# Design review: a minibinder against a Methylobacteriaceae protein

An arginine on a target loop marked one edge of this site, with a lysine beside it and a patch of proline, valine and threonine side chains nearby. The target was the anaerobic typically selenocysteine-containing protein from Methylobacteriaceae, and the binder was 94 residues long. Every structure and effect on binding described here is a prediction model's plausible guess, not a measurement.

Target sequence: MPRRSTRLRIPAVLLAAVTGLALPAAAQAQGQGKPLPPPASDAMPSIELTVEMRDGHPVCLPMELRLPADTNVALNVVSRADQPVTITMPGQFENGRVLHADGDLVHVASEKGYTVKREGRGQLRLRTVSAGEKSFACTGANSRSNPSEGKVILTPPAG

Starting binder: EKDDFIAVEIKVGNDKFALFIERDDGKVHVYVMTDDGELTDPLEELAEKLQKKSLEEIKETIVDEVEELFENDEEFKDDDIEIKVFVADDDDDD

Predicted starting complex, target first:
């Protein structure tokens, strides 16, 4: 099974080089695509989100997803579902907060959602939103009447 | 052997839809994803038609088929349509 994940390889490492050259920030005239502030921590922890089928519906686990706030994370999505599943996180997949998407993930239908193919896997590198509780949902194909809902718990990073 | 899929993002007026089309066990499966969960009659008809084709035929024709479908539908014919196609089977051997 040599090549399933190699189809979407990104050989280049993303470098977020931020050095105190303030003059480019002053030239921003449009209001769209505001630059993100520096992350609150230099760490980029990896967090796993697993998709599976329960009682004919997709469920994303953990249902209480804990993320550090205002910082970069690597969200690893691993699906065991027998259908594509859309993961929706209002506010989190917008406004330049998706730094990189890799693997079996596509941005579809909604700016708030990423879809993983059946039995696929991928990674989203995110700048997380501010501290608080947010919701997320996982929705299967051809049926959105019963999404699986969860919470995103964002806490300030330590130190 | 490699798994293949095609994702098609369709924006019609204020509505967004996605088709996920993949080959599994030699069969083509078509899934319709919507932001609000309702499957429209045109998308049901398209999905049934596509299941009879190979992925290679679908890759060549899907944009034209989607455009024709929505341009001829009374509900959507006056809306702007935007189509993006994502193909996850571009893993060329070196």

The starting binder met the target through its strands. Its E22 and D24 lay against that arginine, target R118, with D24 forming a salt bridge. Binder F5, A18 and F20 together covered target P84, V106, V108 and T115, while binder Y31 and M33 reached target A141. Each design was built on and compared with the reference, meaning the best design up to that point.

## The basic edge and neighbouring strands

K2→R + E22→Y + D91→T was predicted to be tolerated, without a gain. In an altered pose, the tyrosine lay against target K117 as well as R118, binder R2 grazed target G103, and position 91 still had no lasting contact. The starting binder remained the reference.

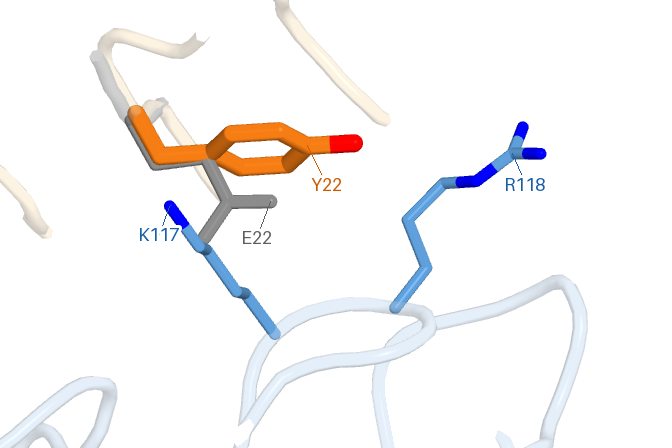
E22→Y beside target K117 and R118, with the old binder laid onto the new pose; old side chains are gray, new ones orange and target residues blue. Each close-up shows one of several predicted models, with close polar atoms joined by dashes; the description keeps to bonds found in a majority of the models.

K16→F + E22→R + D36→V was predicted to weaken binding and was dropped. Previously, binder K16 had skimmed target A109 to E111, binder E22 had rested on target R118, and binder D36 had been free. The variant could not be placed reliably. An arginine facing target R118 may have been repelled, but that mutation was not tested alone.

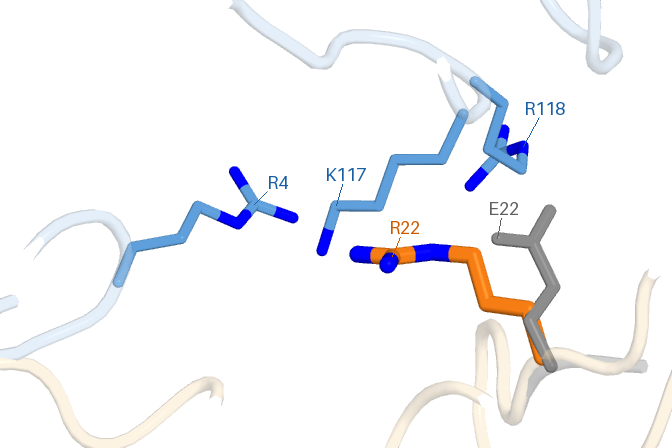
E22→R, overlaid on the earlier pose, with target R4, K117 and R118.

V32→Y left the modelled interaction about as strong as before and was not kept. Both side chains only brushed target A141, so the ring added little on strand 3. As the pose shifted, binder F5 gained target P84 and V116, while binder F20 lost target V106.

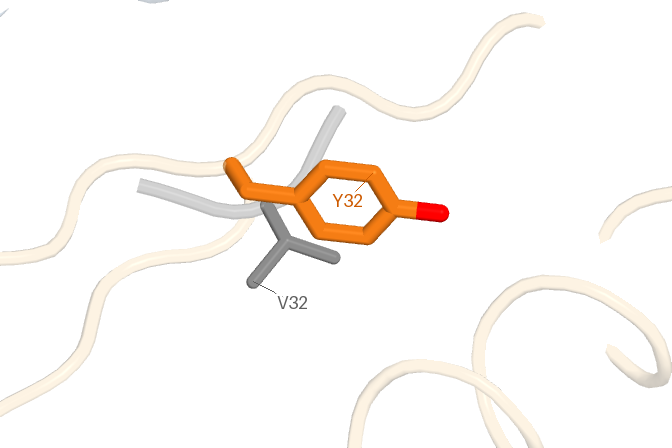
V32→Y, with the old binder laid onto the new pose and no target residue near enough to draw.

For F5→E + E9→D, the predicted effect was negative, and the reference stood. Binder F5 had rested on target V106 and K117, whereas binder E9 had hardly reached target A109. No dependable pose emerged for the variant. Putting a charge in place of a ring next to a valine was a plausible cost, although the shorter acid at position 9 could have contributed.

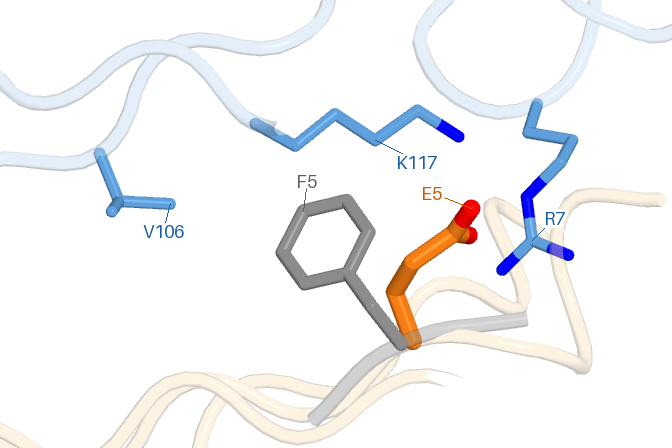
F5→E, overlaid on the earlier pose, with target R7, V106 and K117.

## The binder's termini

D89→N was predicted to be neutral and was set aside. The aspartate in the binder's acidic tail had no stable partner, and the asparagine only grazed target G103 and D104. The pose moved, adding a contact between binder F5 and target V116.

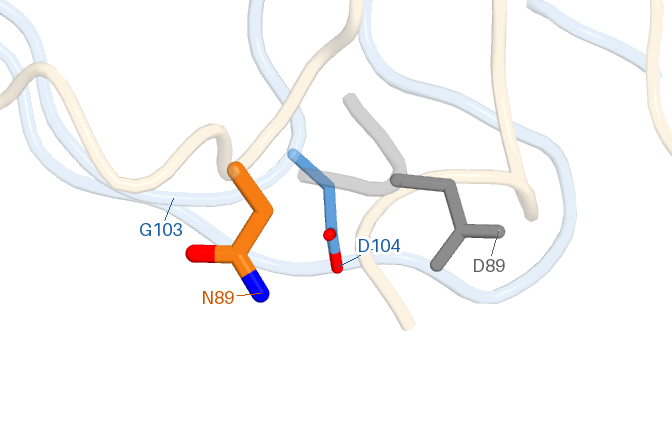
D89→N near target G103 and D104, with the old binder laid onto the new pose.

D3→N was predicted to strengthen binding and became the reference. The aspartate had lightly touched target K117, while the asparagine held no lasting contact, so the benefit was probably indirect. In the shifted pose, binder F5 gained target P84 and V116, binder F20 left target V106, and binder D35 formed a salt bridge with target R144. V32→Y had produced the same packing changes without benefit, which makes the salt bridge a possible explanation.

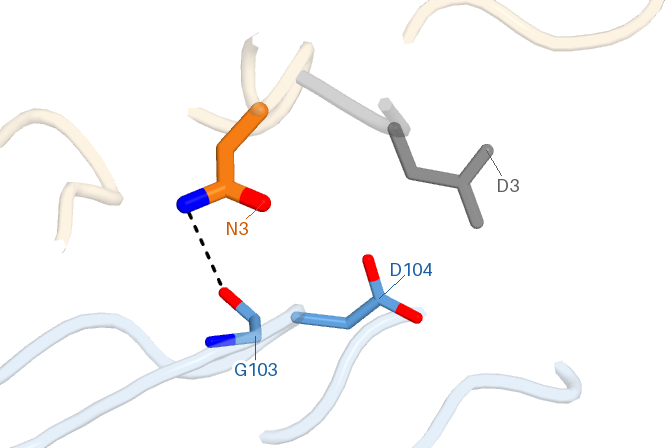
D3→N with target G103 and D104, the old binder laid onto the new pose.

## The central face of the sheet

With E22→D + M33→R + T34→Y, the modelled interaction got stronger, and all three mutations were carried forward. Binder M33 had lain against target A141 and R144. The arginine kept that packing and added a salt bridge to target E111, with hydrogen bonds to target T86 and the backbone of G140 and A141. This polar network may have outweighed the nearby positive charge of target R144.

Binder D22 rested on target K117 and R118 but lacked the glutamate's salt bridge and hydrogen bond to R118. Position 34 switched its backbone hydrogen bond from target R144 to N142. No single mutation could be credited with the gain.

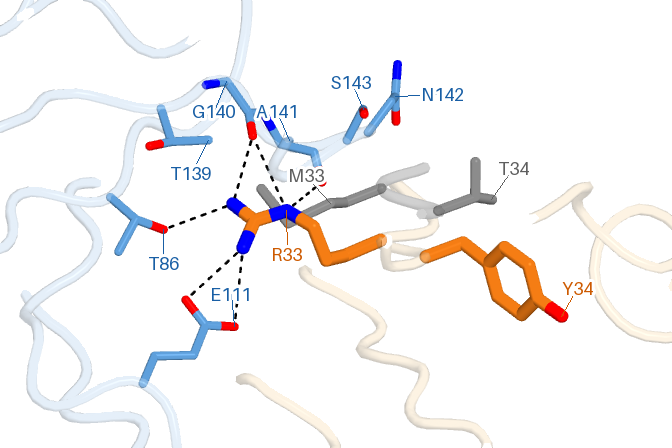
M33→R + T34→Y among target T86, E111 and T139 to S143.

K16→V + A18→I was predicted to be advantageous and gave the next reference. Binder A18 no longer had a stable contact by this stage, and the longer isoleucine reached target V108 and E111, plausibly filling a gap. Position 16 exchanged a faint contact with target R144 for one with S110, and losing its positive charge may also have helped. Elsewhere, binder Y31 bonded to the backbone of target D82, and binder A88 met target D104.

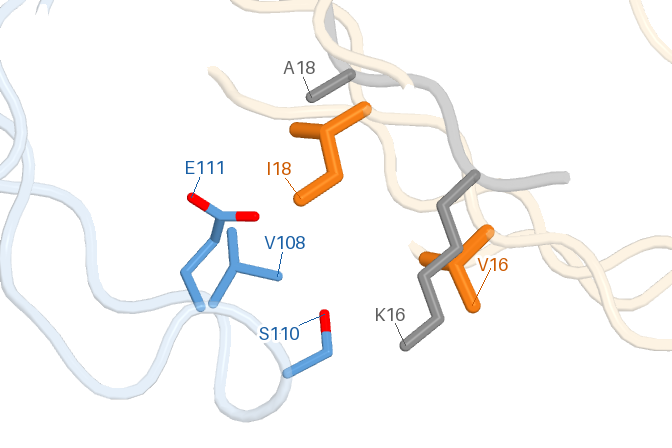
K16→V + A18→I with target V108, S110 and E111.

A7→V + E68→L made the modelled interaction weaker and was discarded. The valine pressed on target V106 and V108, which the alanine had only skimmed, while position 68 stayed out of contact. However, binder E9 lost target V108, binder I18 lost target E111, and binder Y31 lost its bond to target D82. Extra bulk at position 7 may have pushed the sheet out of place.

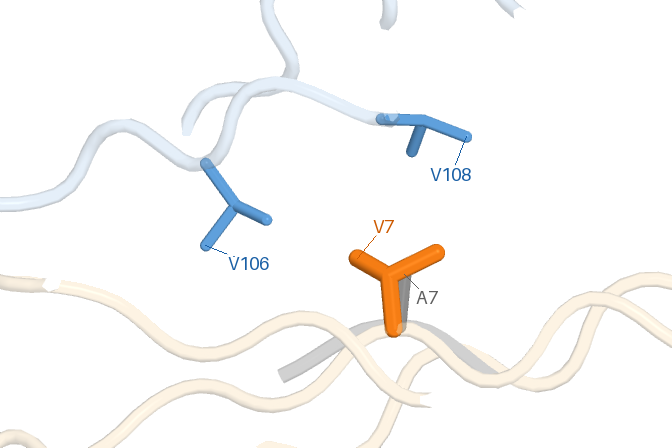
A7→V against target V106 and V108, with the old binder laid onto the new pose.

F20→K was predicted to weaken binding greatly and was rejected. The phenylalanine had covered target P84, T115 and A141. The lysine retained the first two and even gained a hydrogen bond to target T86 and a salt bridge to target E111, but binder H29, Y31 and V32 all lost contacts as the pose moved. Polar bonds apparently could not replace the ring's broad nonpolar surface, perhaps because binder R33 already served the same partners.

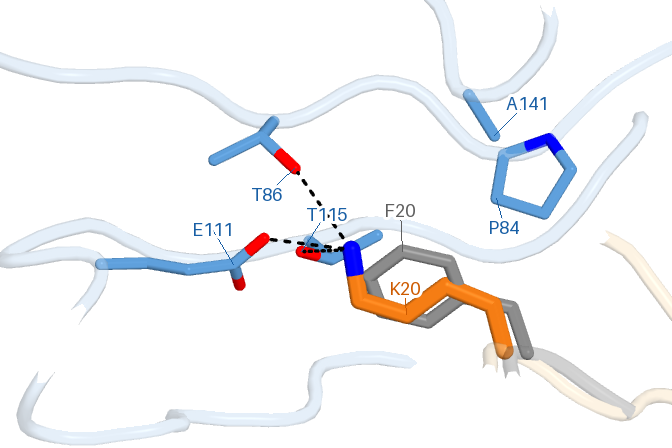
F20→K among target P84, T86, E111, T115 and A141.

The predicted effect of F5→V + R33→W + E68→Y was strongly negative, so the reference was unchanged. The valine kept target V106 and K117 and reached D104, but gave up P84, T115 and V116. The tryptophan lay against target E111 and R144 without the arginine's salt bridge or hydrogen bonds. Position 68 again had no steady partner, so the other two mutations, separately or together, were the likelier causes.

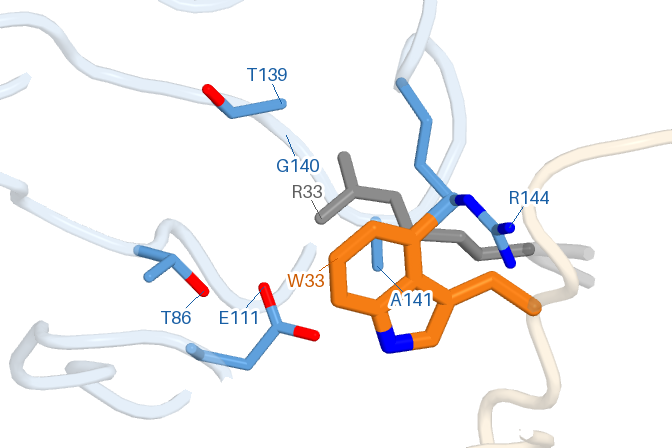
R33→W with target T86, E111, T139 to A141 and R144.

N3→K + F20→S + D22→F was predicted to be highly damaging and was not retained. The serine touched only target P84, losing T115 and A141. The new ring at position 22 lay on target P84, K117 and R118, and binder K3 brushed target G103. Binder F5, E9 and R33 also lost contacts, although binder D92 bonded to target H100. The result fitted a need for a large nonpolar residue at position 20 without isolating it.

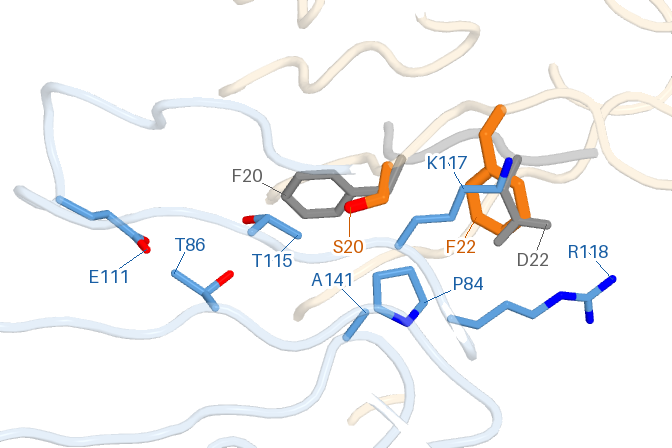
F20→S + D22→F with target residues including P84, T115, K117, R118 and A141.

## The binder's loops and fourth strand

L39→E had a positive predicted effect and was adopted into the reference. Neither side chain at this binder loop position held a steady contact with the target in this comparison, and nothing else changed at the interface. The contacts did not explain the gain.

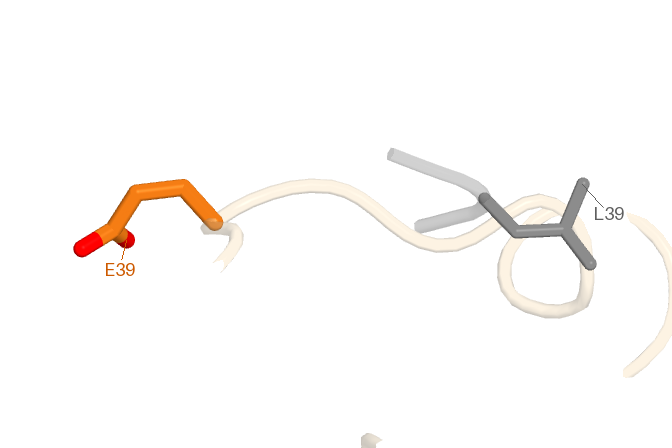
L39→E, with the old binder laid onto the new pose and no target residue close enough to show.

F86→S was predicted to strengthen binding and was carried forward. The phenylalanine on strand 4 had lain across target H107, V108 and A109, whereas the serine hydrogen-bonded to the backbone of target H107. The smaller residue may have let the sheet settle differently: binder A7 met target V106, and binder E9 gained packing and a backbone hydrogen bond at target A109. In exchange, binder I18 left target V108, binder F20 left target P84, and binder Y31 lost its bond to target R118.

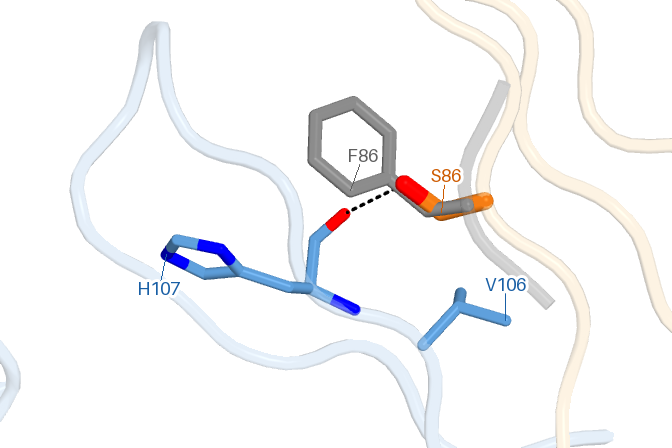
F86→S beside target V106 and H107, with the old binder laid onto the new pose.

## The rim of the interface

With F5→Y + D15→Q + D89→E, the modelled interaction got weaker, and none of the mutations was kept. The tyrosine preserved the ring's packing and added a hydrogen bond to target T115. However, position 15 lost target T6, and position 89 lost its backbone hydrogen bond with target G103. Binder F20 also left target V108, and binder D22 lost its polar bonds to target K117 and R118. These scattered losses may have outweighed the new bond, but the responsible mutation was unclear.

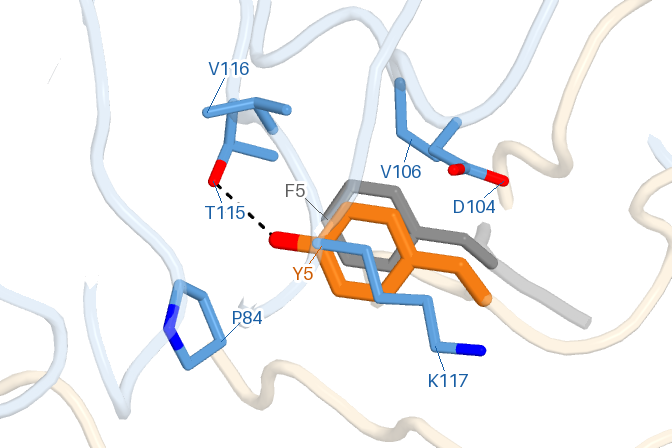
F5→Y among target P84, D104, V106 and T115 to K117.

R23→L + L69→V + D89→S was predicted to be tolerated but did not displace the reference. Position 23 bonded to target K117 through its own backbone, which leucine could do equally well. Binder V69 lost the leucine's contact with target P11, and binder S89 only grazed target G103, without the earlier backbone bond or the like charge near target D102. New backbone bonds from binder Y34 to target N142 and R144 may have offset losses here and elsewhere.

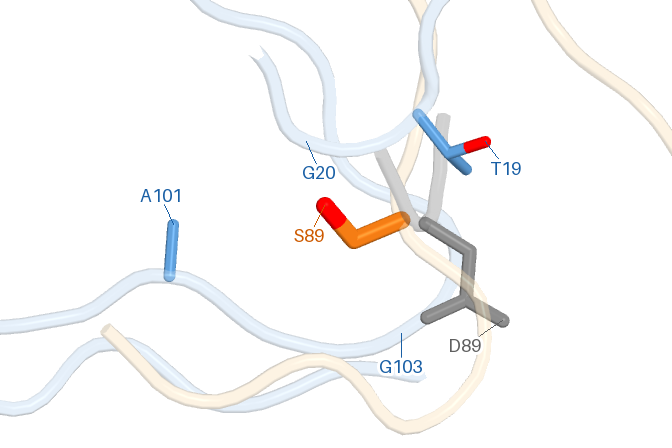
D89→S near target T19, G20, A101 and G103, with the old binder laid onto the new pose.

D24→K made no appreciable difference to predicted binding, and the reference stayed. The aspartate had formed salt bridges with target K117 and R118, while the lysine still lay on R118 and paired with target E119 instead. Binder D4 took up target K117, and binder D22 moved its salt bridge to target R118. This exchange of partners probably absorbed the charge reversal.

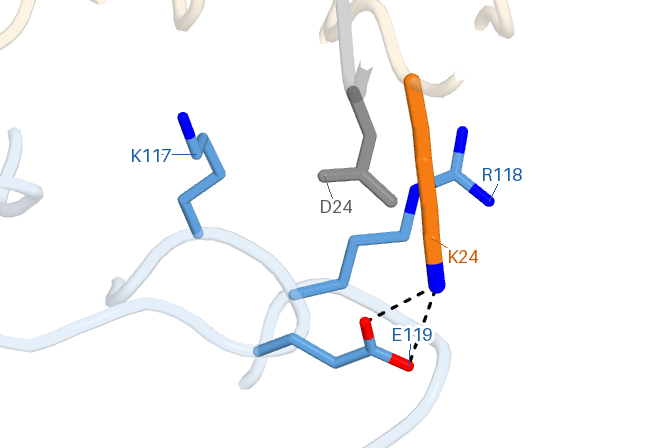
D24→K with target K117, R118 and E119.

## The assembled interface

The best design overall was the reference established by F86→S. It carried D3→N + K16→V + A18→I + E22→D + M33→R + T34→Y + L39→E + F86→S, had a confidently modelled interface, and was predicted to bind far better than the starting binder.

Final binder: EKNDFIAVEIKVGNDVFILFIDRDDGKVHVYVRYDDGEETDPLEELAEKLQKKSLEEIKETIVDEVEELFENDEEFKDDDIEIKVSVADDDDDD

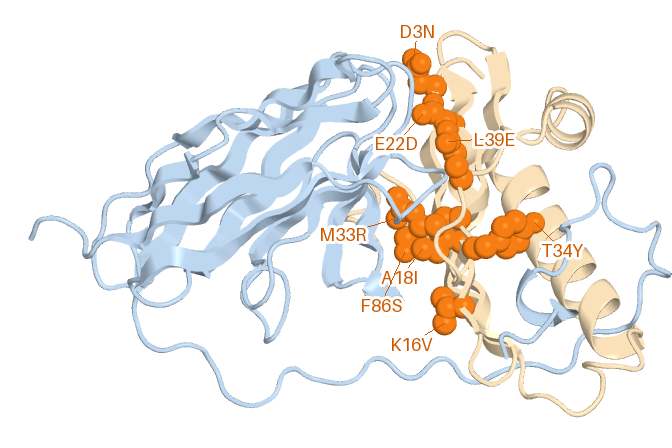
The whole final complex, with the target pale blue, the binder pale orange and side chains that differ from the start as orange spheres.

The predictions favored phenylalanines at binder positions 5 and 20, together covering target P84, V106, V108 and T115, with the clearest evidence at position 20. Beside them, they favored arginine at position 33 for target T86, E111 and the G140 backbone, and isoleucine at position 18, though both arrived with other mutations. Acidic residues at positions 22 and 24 complemented target K117 and R118, although position 24 accepted either charge. Serine at position 86, facing the target H107 backbone, helped on its own, as did asparagine at position 3 and glutamate at position 39 for less evident reasons.

The predictions disfavored designs that replaced either central phenylalanine, removed the arginine at position 33, enlarged position 7 or put arginine at position 22, although most of that evidence came from combined mutations. They favored added contacts mainly where the aromatic packing and its neighbouring polar network survived.